# Tuning an antibody against a bacterial ferredoxin

The target is the ferredoxin subunit of a bacterial non-heme iron oxygenase. The site is mostly loops, with a little strand, and mixes charged and hydrophobic side chains.

Target sequence: MAEHRVASLSKIPEGKAWPITVDDYDIMLVRFGDMVYAIEDCCSHQEFPLSQGEIDSQQCTVRCRAHGATFDLRTGKAMKAPAFAPVPVYNVRVEGDDVFVEIED

Starting antibody Fv: VH: EVKLVESGGGLVQPGGSLRLSCATSGFTFSDYIMAWVRQPPGKALEWLAFILDKDSGYTTDYSASVKGRFTISRDNSQSILYLQMNTLRAEDSATYYCARLDTDLIAFDYWGQGTLVTVSA VL: QVLMTQTPLSLPVSLGDQASISCRSSQSLVNGRGNIYLEWYLQKPGQSPKLLIYKVSNRASGVPDRFSGSGSGTDFTLKISRVEAEDLGVYYCFQTSSIPLTFGGGTKLEIK

Co-folded model of the target and the binder:
């Protein structure tokens, strides 16, 4: 596991999908205030970028545009059909304006 | 010791109703996803419905074969899973199993012994 | 809906033989870097199903190491390195990636 600086907190738009790529990992960031969530940018139902979907800030979820599968941004759990399997989530550390994501070497 | 015990099966006429129960013990019931799976005599297993755990808000989903006719529910205070079966048809004749789905494995790690439902004119 | 196709439907063996059972999904169960949620269950005669393998290749508690699972994408295999009498019954593959959750049609392992 290695930590990577991936973004400035101030540049991540509030409540919107922010796709990044780190060492061949496709990751979607979502910021709510000082909190940043990191989830694999790939729907578990079908390979489709979650970053093209819709963020719900009230439910803390993302809805895949392909077939409407919905995932919890905190845990990666599938919340609505057609997905049942979770999507990987990544540990995030925010230090000042620096956002770090932990991935495997 | 994890135990799941189904009851409530029997003989019923087409168009009738039955309620199946699955009494559970040996684990914290509300922490687990629960499901019903059936098996017609000599045929393959068929998943019917699940009801999610407490942290996921106990939401439900159904196979197309039973949606609108069957209702899965849970009594978390008594640790009992239910299947209300309405508008029964001959093709609903099967052994009905309750099963626990482990939330880390995403697999049915414990099953009951089954209860037989026979829908016969 | 993800269709799961098992082959063969019936697999006659002698005790001590290796057995191999195939399961194919109608769409890839591989999505990104996540786990593949493909399971194997054994239903012995007159019994309820029991979990053998989860996430393609992990043996459930108490399952002997003569059972092994493998595969990725759409193609999955259960192997039994040395069949014993207690292994006889019907084997089902099952996917828990997508709703509806779906079983294969079953493979009956029986003595020849």
């Amino acid at each position: 596991m290695a930590e990577h600086r991936v973004a400035s907190l101030s540049k991540i738009p509030e409540g919107k999908a922010w796709p990044i790529t780190v060492d061949d990992y496709d990751i979607m960031l979502v910021r709510f205030g000082d909190m940043v969530y990191a989830i694999e940018d790939c729907c578990s139902h079908q390979e489709f970028p979650l970053s093209q979907g819709e963020i719900d800030s009230q439910q803390c979820t993302v809805r895949c545009r392909a077939h409407g599968a919905t995932f919890d941004l905190r845990t990666g759990k599938a919340m609505k059909a057609p997905a049942f399997a979770p999507v990987p989530v990544y540990n995030v550390r925010v230090e000042g304006d620096d956002v770090f994501v932990e991935i495997e070497d | 010791e994890v135990k799941l015990v189904e009851s409530g099966g029997g003989l019923v006429q087409p168009g009738g109703s039955l309620r199946l129960s699955c009494a559970t013990s040996g684990f914290t019931f509300s922490d687990y996803i629960m499901a019903w799976v059936r098996q017609p005599p000599g045929k393959a297993l068929e998943w019917l419905a699940f009801i999610l755990d407490k942290d996921s808000g106990y939401t439900t989903d159904y196979s197309a074969s039973v949606k609108g006719r069957f209702t899965i529910s849970r009594d978390n205070s008594q640790s009992i899973l239910y299947l209300q079966m309405n508008t029964l048809r001959a093709e609903d004749s099967a052994t009905y199993y309750c099963a626990r789905l482990d939330t880390d494995l995403i697999a049915f790690d414990y099953w009951g012994q089954g209860t037989l439902v026979t829908v016969s004119a | 809906q993800v269709l799961m196709t098992q082959t063969p439907l019936s697999l006659p063996v002698s005790l001590g033989d290796q057995a191999s059972i195939s399961c194919r999904s109608s769409q890839s169960l591989v999505n990104g870097r996540g786990n593949i949620y493909l399971e194997w269950y054994l239903q012995k005669p007159g019994q309820s199903p029991k979990l053998l393998i989860y996430k393609v290749s992990n043996r459930a508690s108490g399952v002997p190491d003569r059972f092994s699972g493998s595969g990725s994408g759409t193609d999955f295999t259960l192997k039994i390195s040395r069949v014993e009498a207690e292994d006889l019954g019907v084997y089902y593959c099952f996917q828990t990636s997508s709703i509806p959750l779906t079983f294969g049609g079953g493979t009956k392992l029986e003595i020849k």

H: and L: mark the antibody's heavy and light chains, and unprefixed residues belong to the target. Numbering runs sequentially along each chain. All structures and outcomes here are computed, so experiments could tell a different story. Each candidate is built from the best design so far and compared with it.

## 1. What does L:Ser98Lys/L:Ile99Lys do?

In CDR-L3, L:Ser98 grazes His45, Pro82 and Phe84. L:Ile99 packs against Ala81, Ala83 and Phe84 and makes a backbone hydrogen bond with Pro82.

Result: Predicted binding is much weaker, with no reliable pose. Two positive charges may sit poorly against this largely nonpolar patch.

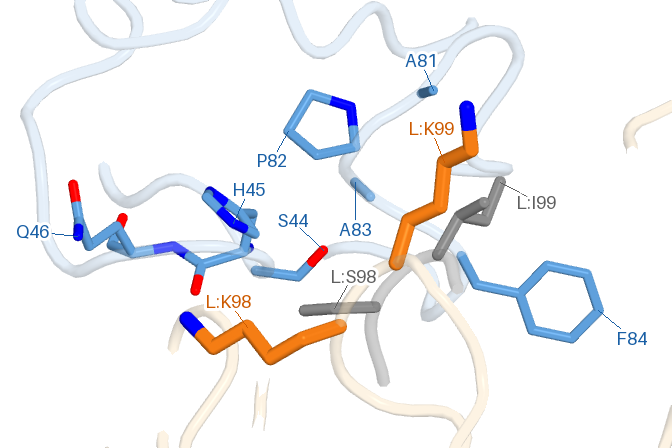
L:Ser98Lys/L:Ile99Lys near His45, Pro82 and Phe84, with old side chains gray, new ones orange and target residues blue. The close-ups each come from a single predicted structure, whose polar contacts are dashed; the description keeps to bonds found in a majority of the models.

## 2. How does L:Asn31Arg/L:Arg33Pro/L:Ser98Lys/L:Ile99Thr fare?

Alongside the same CDR-L3 pair, two CDR-L1 residues change. L:Asn31 hydrogen-bonds to Ser44's backbone, while L:Arg33 lies against Tyr25 and hydrogen-bonds with Asp24 and Glu40.

Result: The calculation strongly disfavors this candidate and cannot place it with confidence. Proline lacks a backbone NH and could disrupt the loop's hydrogen bonding, though any of the four substitutions may contribute.

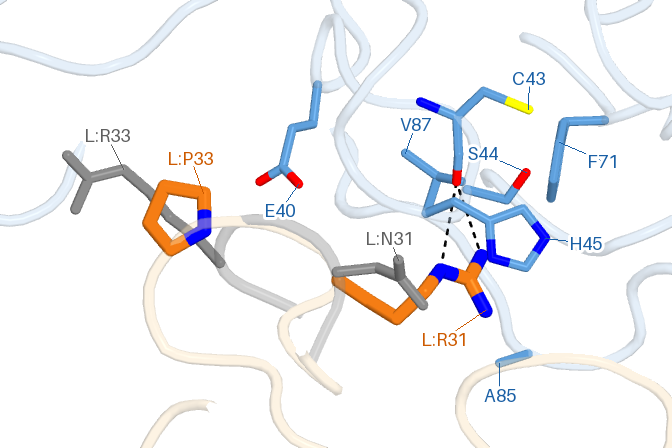
L:Asn31Arg/L:Arg33Pro near Glu40, Ser44 and His45.

## 3. What happens with H:Ser56Ala?

H:Ser56, in CDR-H2, only brushes Lys77.

Result: Predicted affinity is higher, and this becomes the best design so far. H:Ala56 packs against Met79, H:Leu52 gains Lys80 and Ala81, and H:Asp55 forms a salt bridge with Lys77, although L:Ile99 loses Ala83. A small nonpolar side chain probably helps the loop settle against the methionine.

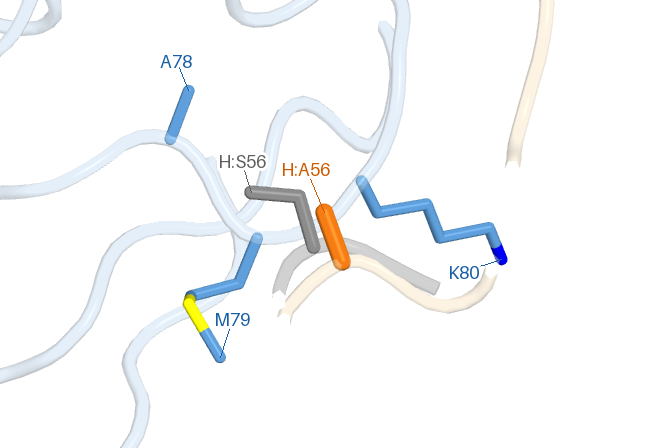
H:Ser56Ala beside Ala78, Met79 and Lys80.

## 4. What comes of H:Asp55Asn/L:Gly32Arg/L:Ser97Arg/L:Ile99Leu?

H:Asp55 pairs with Lys77 and touches Met79. L:Gly32 skims Glu40 and Glu47, L:Ser97 now skims Ser44, and L:Ile99 rests on Phe84.

Result: The candidate scores far below the best design so far and has no dependable pose. Removing the salt bridge's negative charge could hurt, as could fitting two arginines where small residues were.

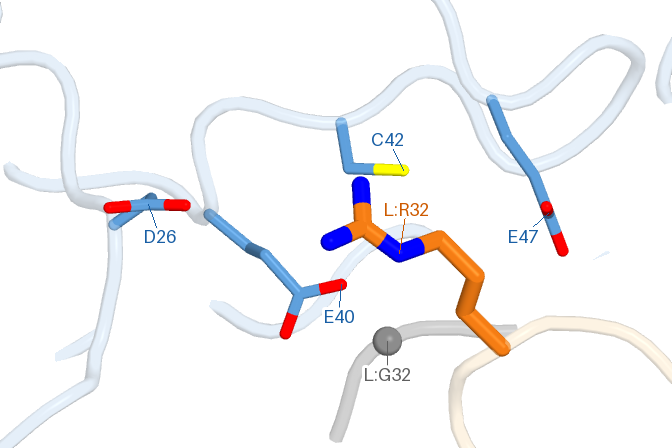
L:Gly32Arg near Asp26, Glu40 and Glu47.

## 5. What is the effect of H:Leu52Ile?

H:Leu52 lies against Lys80 and Ala81.

Result: This substitution is predicted to be severely damaging, leaving no trustworthy pose. Isoleucine is as large as leucine but branches at the beta carbon, next to the backbone, so shape is the likely problem.

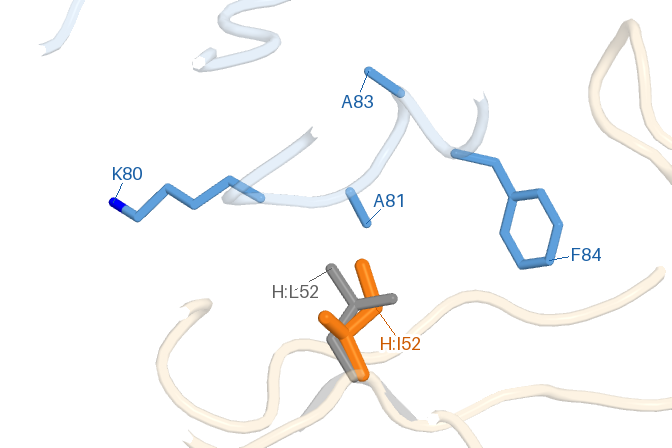
H:Leu52Ile near Lys80, Ala81 and Phe84.

## 6. What does L:Thr96Ser do?

L:Thr96 is one of several residues surrounding Phe84.

Result: Predicted binding is essentially unchanged, and threonine stays. Serine still touches the ring, and L:Ile99 picks up His45. The threonine's methyl group seems dispensable.

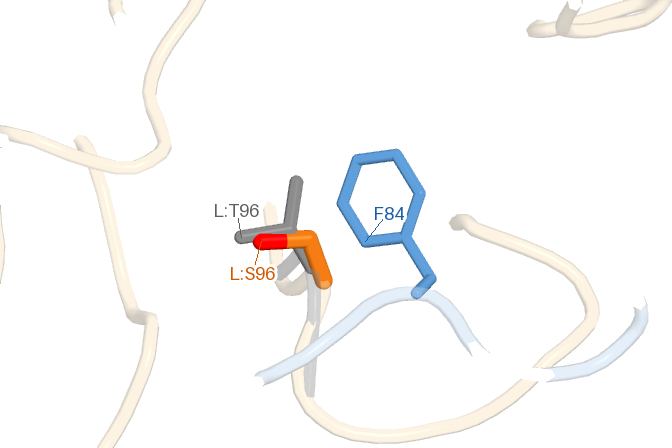
L:Thr96Ser next to Phe84.

## 7. How does H:Asp102Asn/H:Thr103Glu fare?

Neither of these CDR-H3 residues makes a lasting contact with the target.

Result: The calculation favors the pair, and both are carried forward. H:Glu103 forms a salt bridge with Lys77 and L:Ile99 gains His45, while H:Asn102 still has no stable partner. The new charge pair is a plausible explanation, though neither substitution is tested alone.

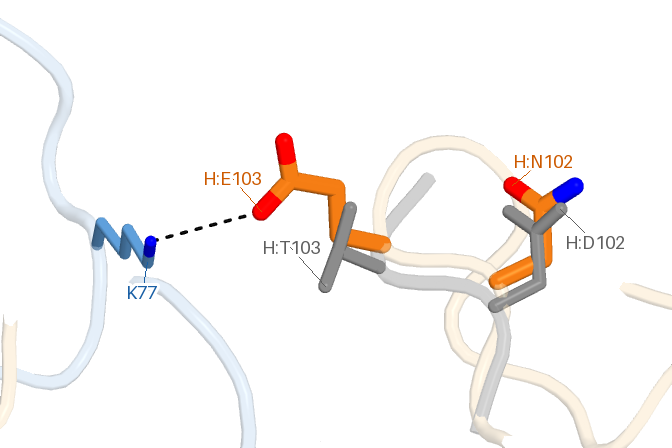
H:Asp102Asn/H:Thr103Glu with Lys77.

## 8. What happens with H:Ile106Phe?

H:Ile106, also in CDR-H3, packs against Phe84 and Pro86.

Result: Predicted binding is stronger, so the phenylalanine is kept. It holds both contacts and adds Ala85. The broad ring probably covers this hydrophobic stretch more fully.

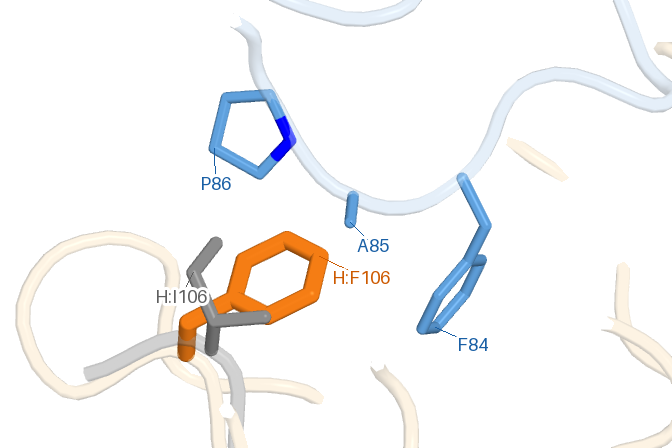
H:Ile106Phe against Phe84, Ala85 and Pro86.

## 9. What comes of L:Ile99Thr?

L:Ile99 now touches His45 and Phe84.

Result: The substitution is predicted to be tolerated, with no clear gain, and is not adopted. Threonine trades the packing for a hydrogen bond to His45, apparently an even exchange. That suggests it was not the main problem in candidate 2.

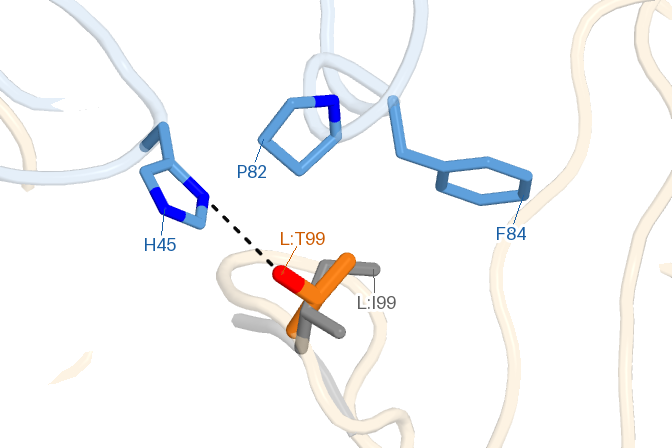
L:Ile99Thr near His45, Pro82 and Phe84.

## 10. What is the effect of L:Gly32Asn?

L:Gly32 sits at the fringe of Glu40 and Glu47.

Result: Predicted affinity is about the same, and glycine remains. Asparagine packs against Glu40. The heavy chain gains contacts with Lys80, Ala81 and Pro82, while H:Asp55 loses Met79. Extra contacts do not necessarily improve the prediction.

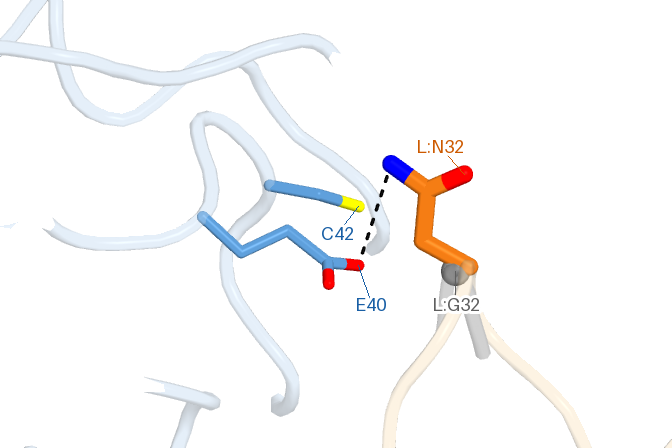
L:Gly32Asn beside Glu40 and Cys42.

## 11. What does H:Ile33Val/H:Thr59Arg/L:Gly32Leu/L:Leu101Ile do?

H:Ile33 grazes Phe84, and L:Leu101 packs against it. H:Thr59 hydrogen-bonds to Ala81's backbone, and L:Gly32 has only its faint contacts with the glutamates.

Result: The candidate scores level with the best design so far and is set aside. The pose shifts, with L:Leu32 meeting Cys42, Ser44, Val87 and Pro88, and H:Arg59 bonding to Met79's backbone. H:Val33 and L:Ile101 both touch Phe84. Losses, including H:Leu52's contact with Lys80 and L:Asn31's hydrogen bond to Ser44, may cancel the gains.

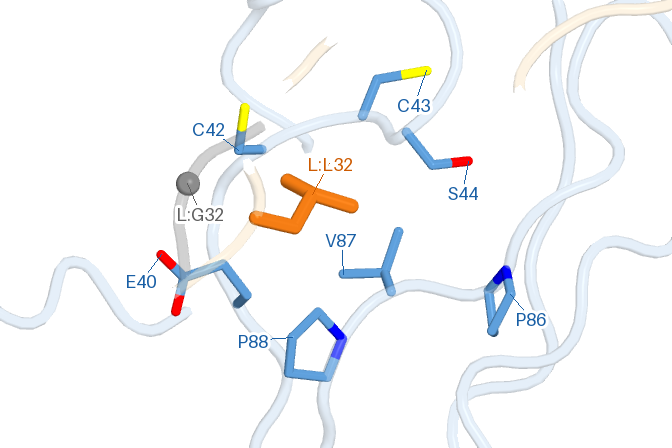
L:Gly32Leu among Cys42, Ser44, Val87 and Pro88.

## 12. How does H:Leu101Tyr/L:Arg33Asp/L:Gly34Ala/L:Leu101Ile fare?

Both leucines press on Phe84. L:Arg33 engages Asp24, Tyr25 and Glu40, and L:Gly34 brushes Glu40 and Pro88.

Result: Predicted affinity is far lower, and no convincing pose emerges. Aspartate may be repelled by Asp24 and Glu40, and tyrosine may crowd Phe84, but the effects cannot be separated.

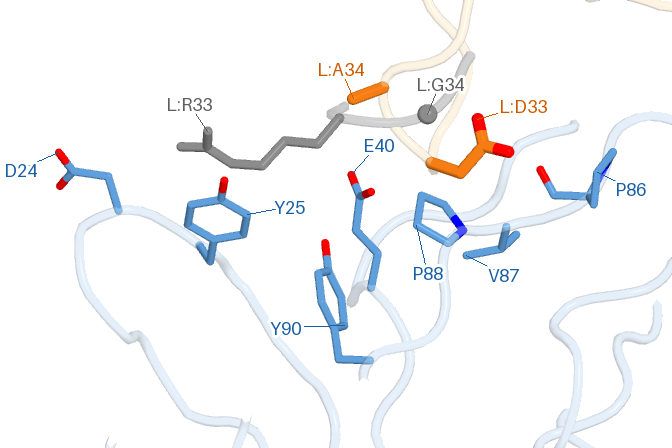
L:Arg33Asp/L:Gly34Ala near Asp24, Tyr25, Glu40 and Pro88.

## 13. What happens with H:Asp55Glu/L:Asn31Lys/L:Arg33Lys/L:Leu101Phe?

H:Asp55 contacts Lys77 and Met79. L:Asn31 hydrogen-bonds to the backbone of Cys43 and Ser44 and touches Glu47. L:Arg33 lies along Asp24, Tyr25 and Glu40, and L:Leu101 meets Phe84.

Result: The combination is predicted to be advantageous, and all four substitutions are kept. L:Lys33 forms a salt bridge with Asp24, while L:Lys31 bonds to the backbone of Ser44 and His45 and stays against Glu47. H:Glu55 and L:Phe101 retain their predecessors' partners. Nearby, contacts with Lys80, Ala81 and Pro82 appear, and L:Tyr37 loses Pro86. Better charge matching may help, but the credit belongs to the whole set.

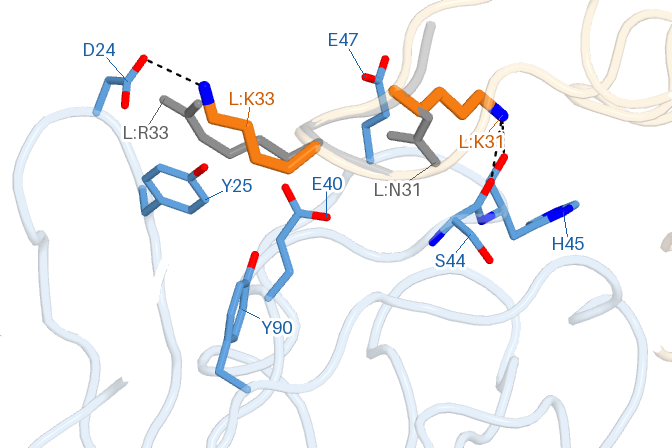
L:Asn31Lys/L:Arg33Lys with Asp24, Glu40, Ser44, His45 and Glu47.

## 14. What comes of H:Leu52Val?

H:Leu52 still packs against Lys80 and Ala81.

Result: Predicted binding is much weaker, without a credible pose. Valine shares isoleucine's beta branch, which strengthens the inference that this position needs leucine's shape as well as its hydrophobicity.

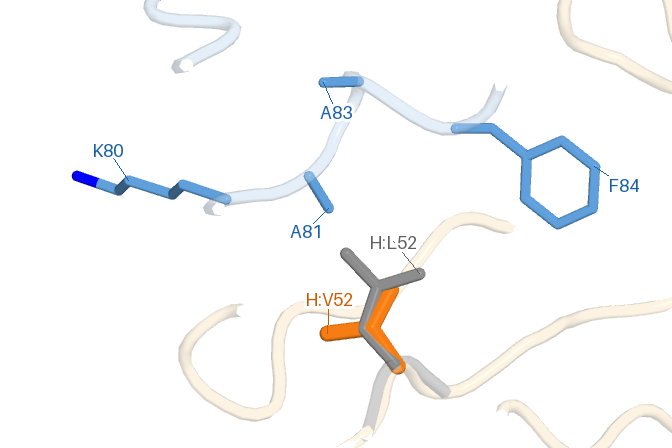
H:Leu52Val near Lys80, Ala81 and Phe84.

## 15. What is the effect of H:Glu103Val/H:Phe106Arg/L:Lys31Ser/L:Lys33Tyr?

H:Glu103 pairs with Lys77, and H:Phe106 covers Phe84 through Pro86. L:Lys31 bonds to Ser44 and His45, and L:Lys33 pairs with Asp24.

Result: The calculation heavily disfavors this candidate, and its placement is uncertain. It removes the charges behind two salt bridges and puts arginine at a hydrophobic patch, any of which could be costly.

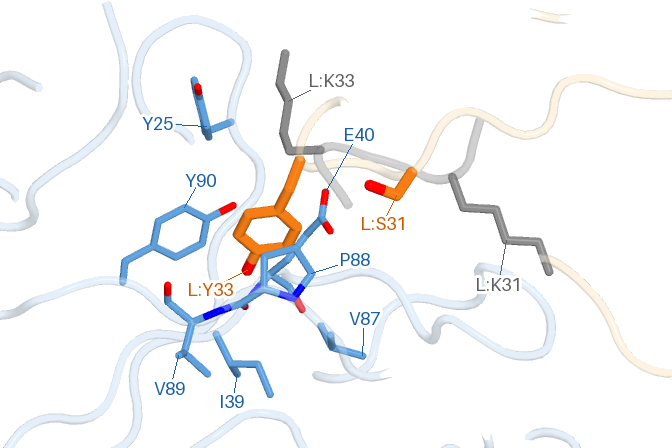
L:Lys31Ser/L:Lys33Tyr near Tyr25, Glu40 and Pro88.

## 16. What does H:Ala56Ser/L:Lys33Tyr do?

H:Ala56 rests against Met79. L:Lys33 makes its salt bridge with Asp24 and packs along Tyr25 and Glu40.

Result: This candidate scores far below the best design so far. Tyrosine keeps the packing but replaces the salt bridge with a hydrogen bond to Asp24's backbone. Serine still touches Met79 and bonds to Ala78's backbone, yet H:Leu52 loses Ala81 and H:Glu55 comes close to the like-charged Asp72. Both substitutions may contribute, and candidate 3 already favored alanine over serine.

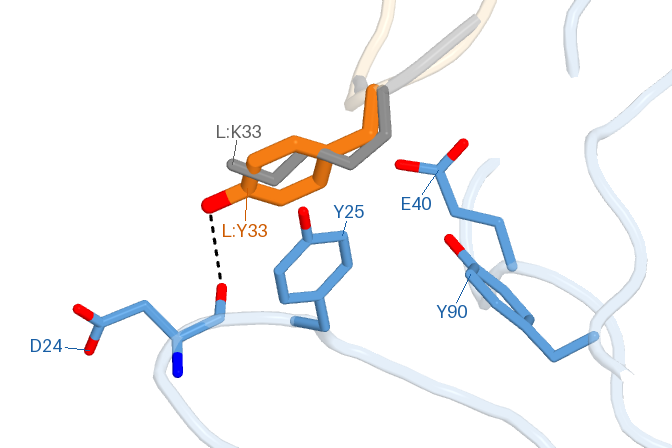
L:Lys33Tyr with Asp24, Tyr25 and Glu40.

## The best design

Candidate 13 is the best overall, with a confidently modelled interface and much stronger predicted binding than the start. It carries H:Asp55Glu/H:Ser56Ala/H:Asp102Asn/H:Thr103Glu/H:Ile106Phe and L:Asn31Lys/L:Arg33Lys/L:Leu101Phe.

Final sequence: VH: EVKLVESGGGLVQPGGSLRLSCATSGFTFSDYIMAWVRQPPGKALEWLAFILDKEAGYTTDYSASVKGRFTISRDNSQSILYLQMNTLRAEDSATYYCARLNEDLFAFDYWGQGTLVTVSA VL: QVLMTQTPLSLPVSLGDQASISCRSSQSLVKGKGNIYLEWYLQKPGQSPKLLIYKVSNRASGVPDRFSGSGSGTDFTLKISRVEAEDLGVYYCFQTSSIPFTFGGGTKLEIK

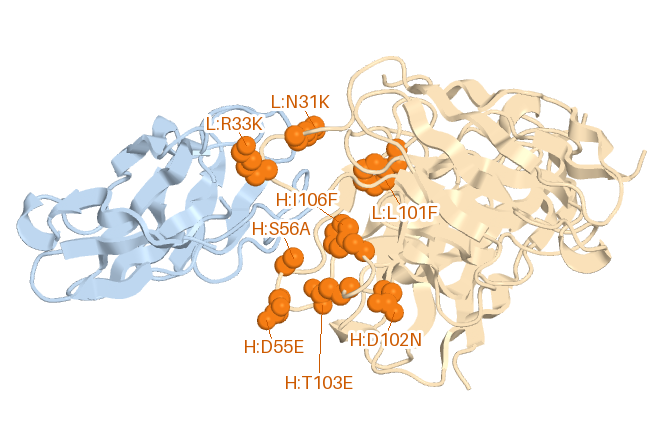
The final complex, with the target pale blue, the antibody pale orange and side chains that differ from the start as orange spheres.

## What this target wants

The predictions favor a hydrophobic cradle for Phe84, built from H:Phe50, H:Leu101, H:Phe106 and L:Phe101, with the ring at H:106 extending over Ala85 and Pro86. Along Met79 through Ala81, they favor alanine at H:56 and leucine at H:52.

Around that core, the favored design matches charges. H:Asp53, H:Glu55 and H:Glu103 surround Lys77. L:Lys33 pairs with Asp24, and L:Lys31 lies against Glu47 while bonding to the backbone of Ser44 and His45. There is some freedom at L:32, L:96 and L:99, where small polar substitutions are tolerated.

The clearest thing to avoid is isoleucine or valine at H:52. With less certainty, because these substitutions come in groups, the predictions also argue against positive charges beside Phe84, removing the acids around Lys77, and giving up the positive charge at L:33.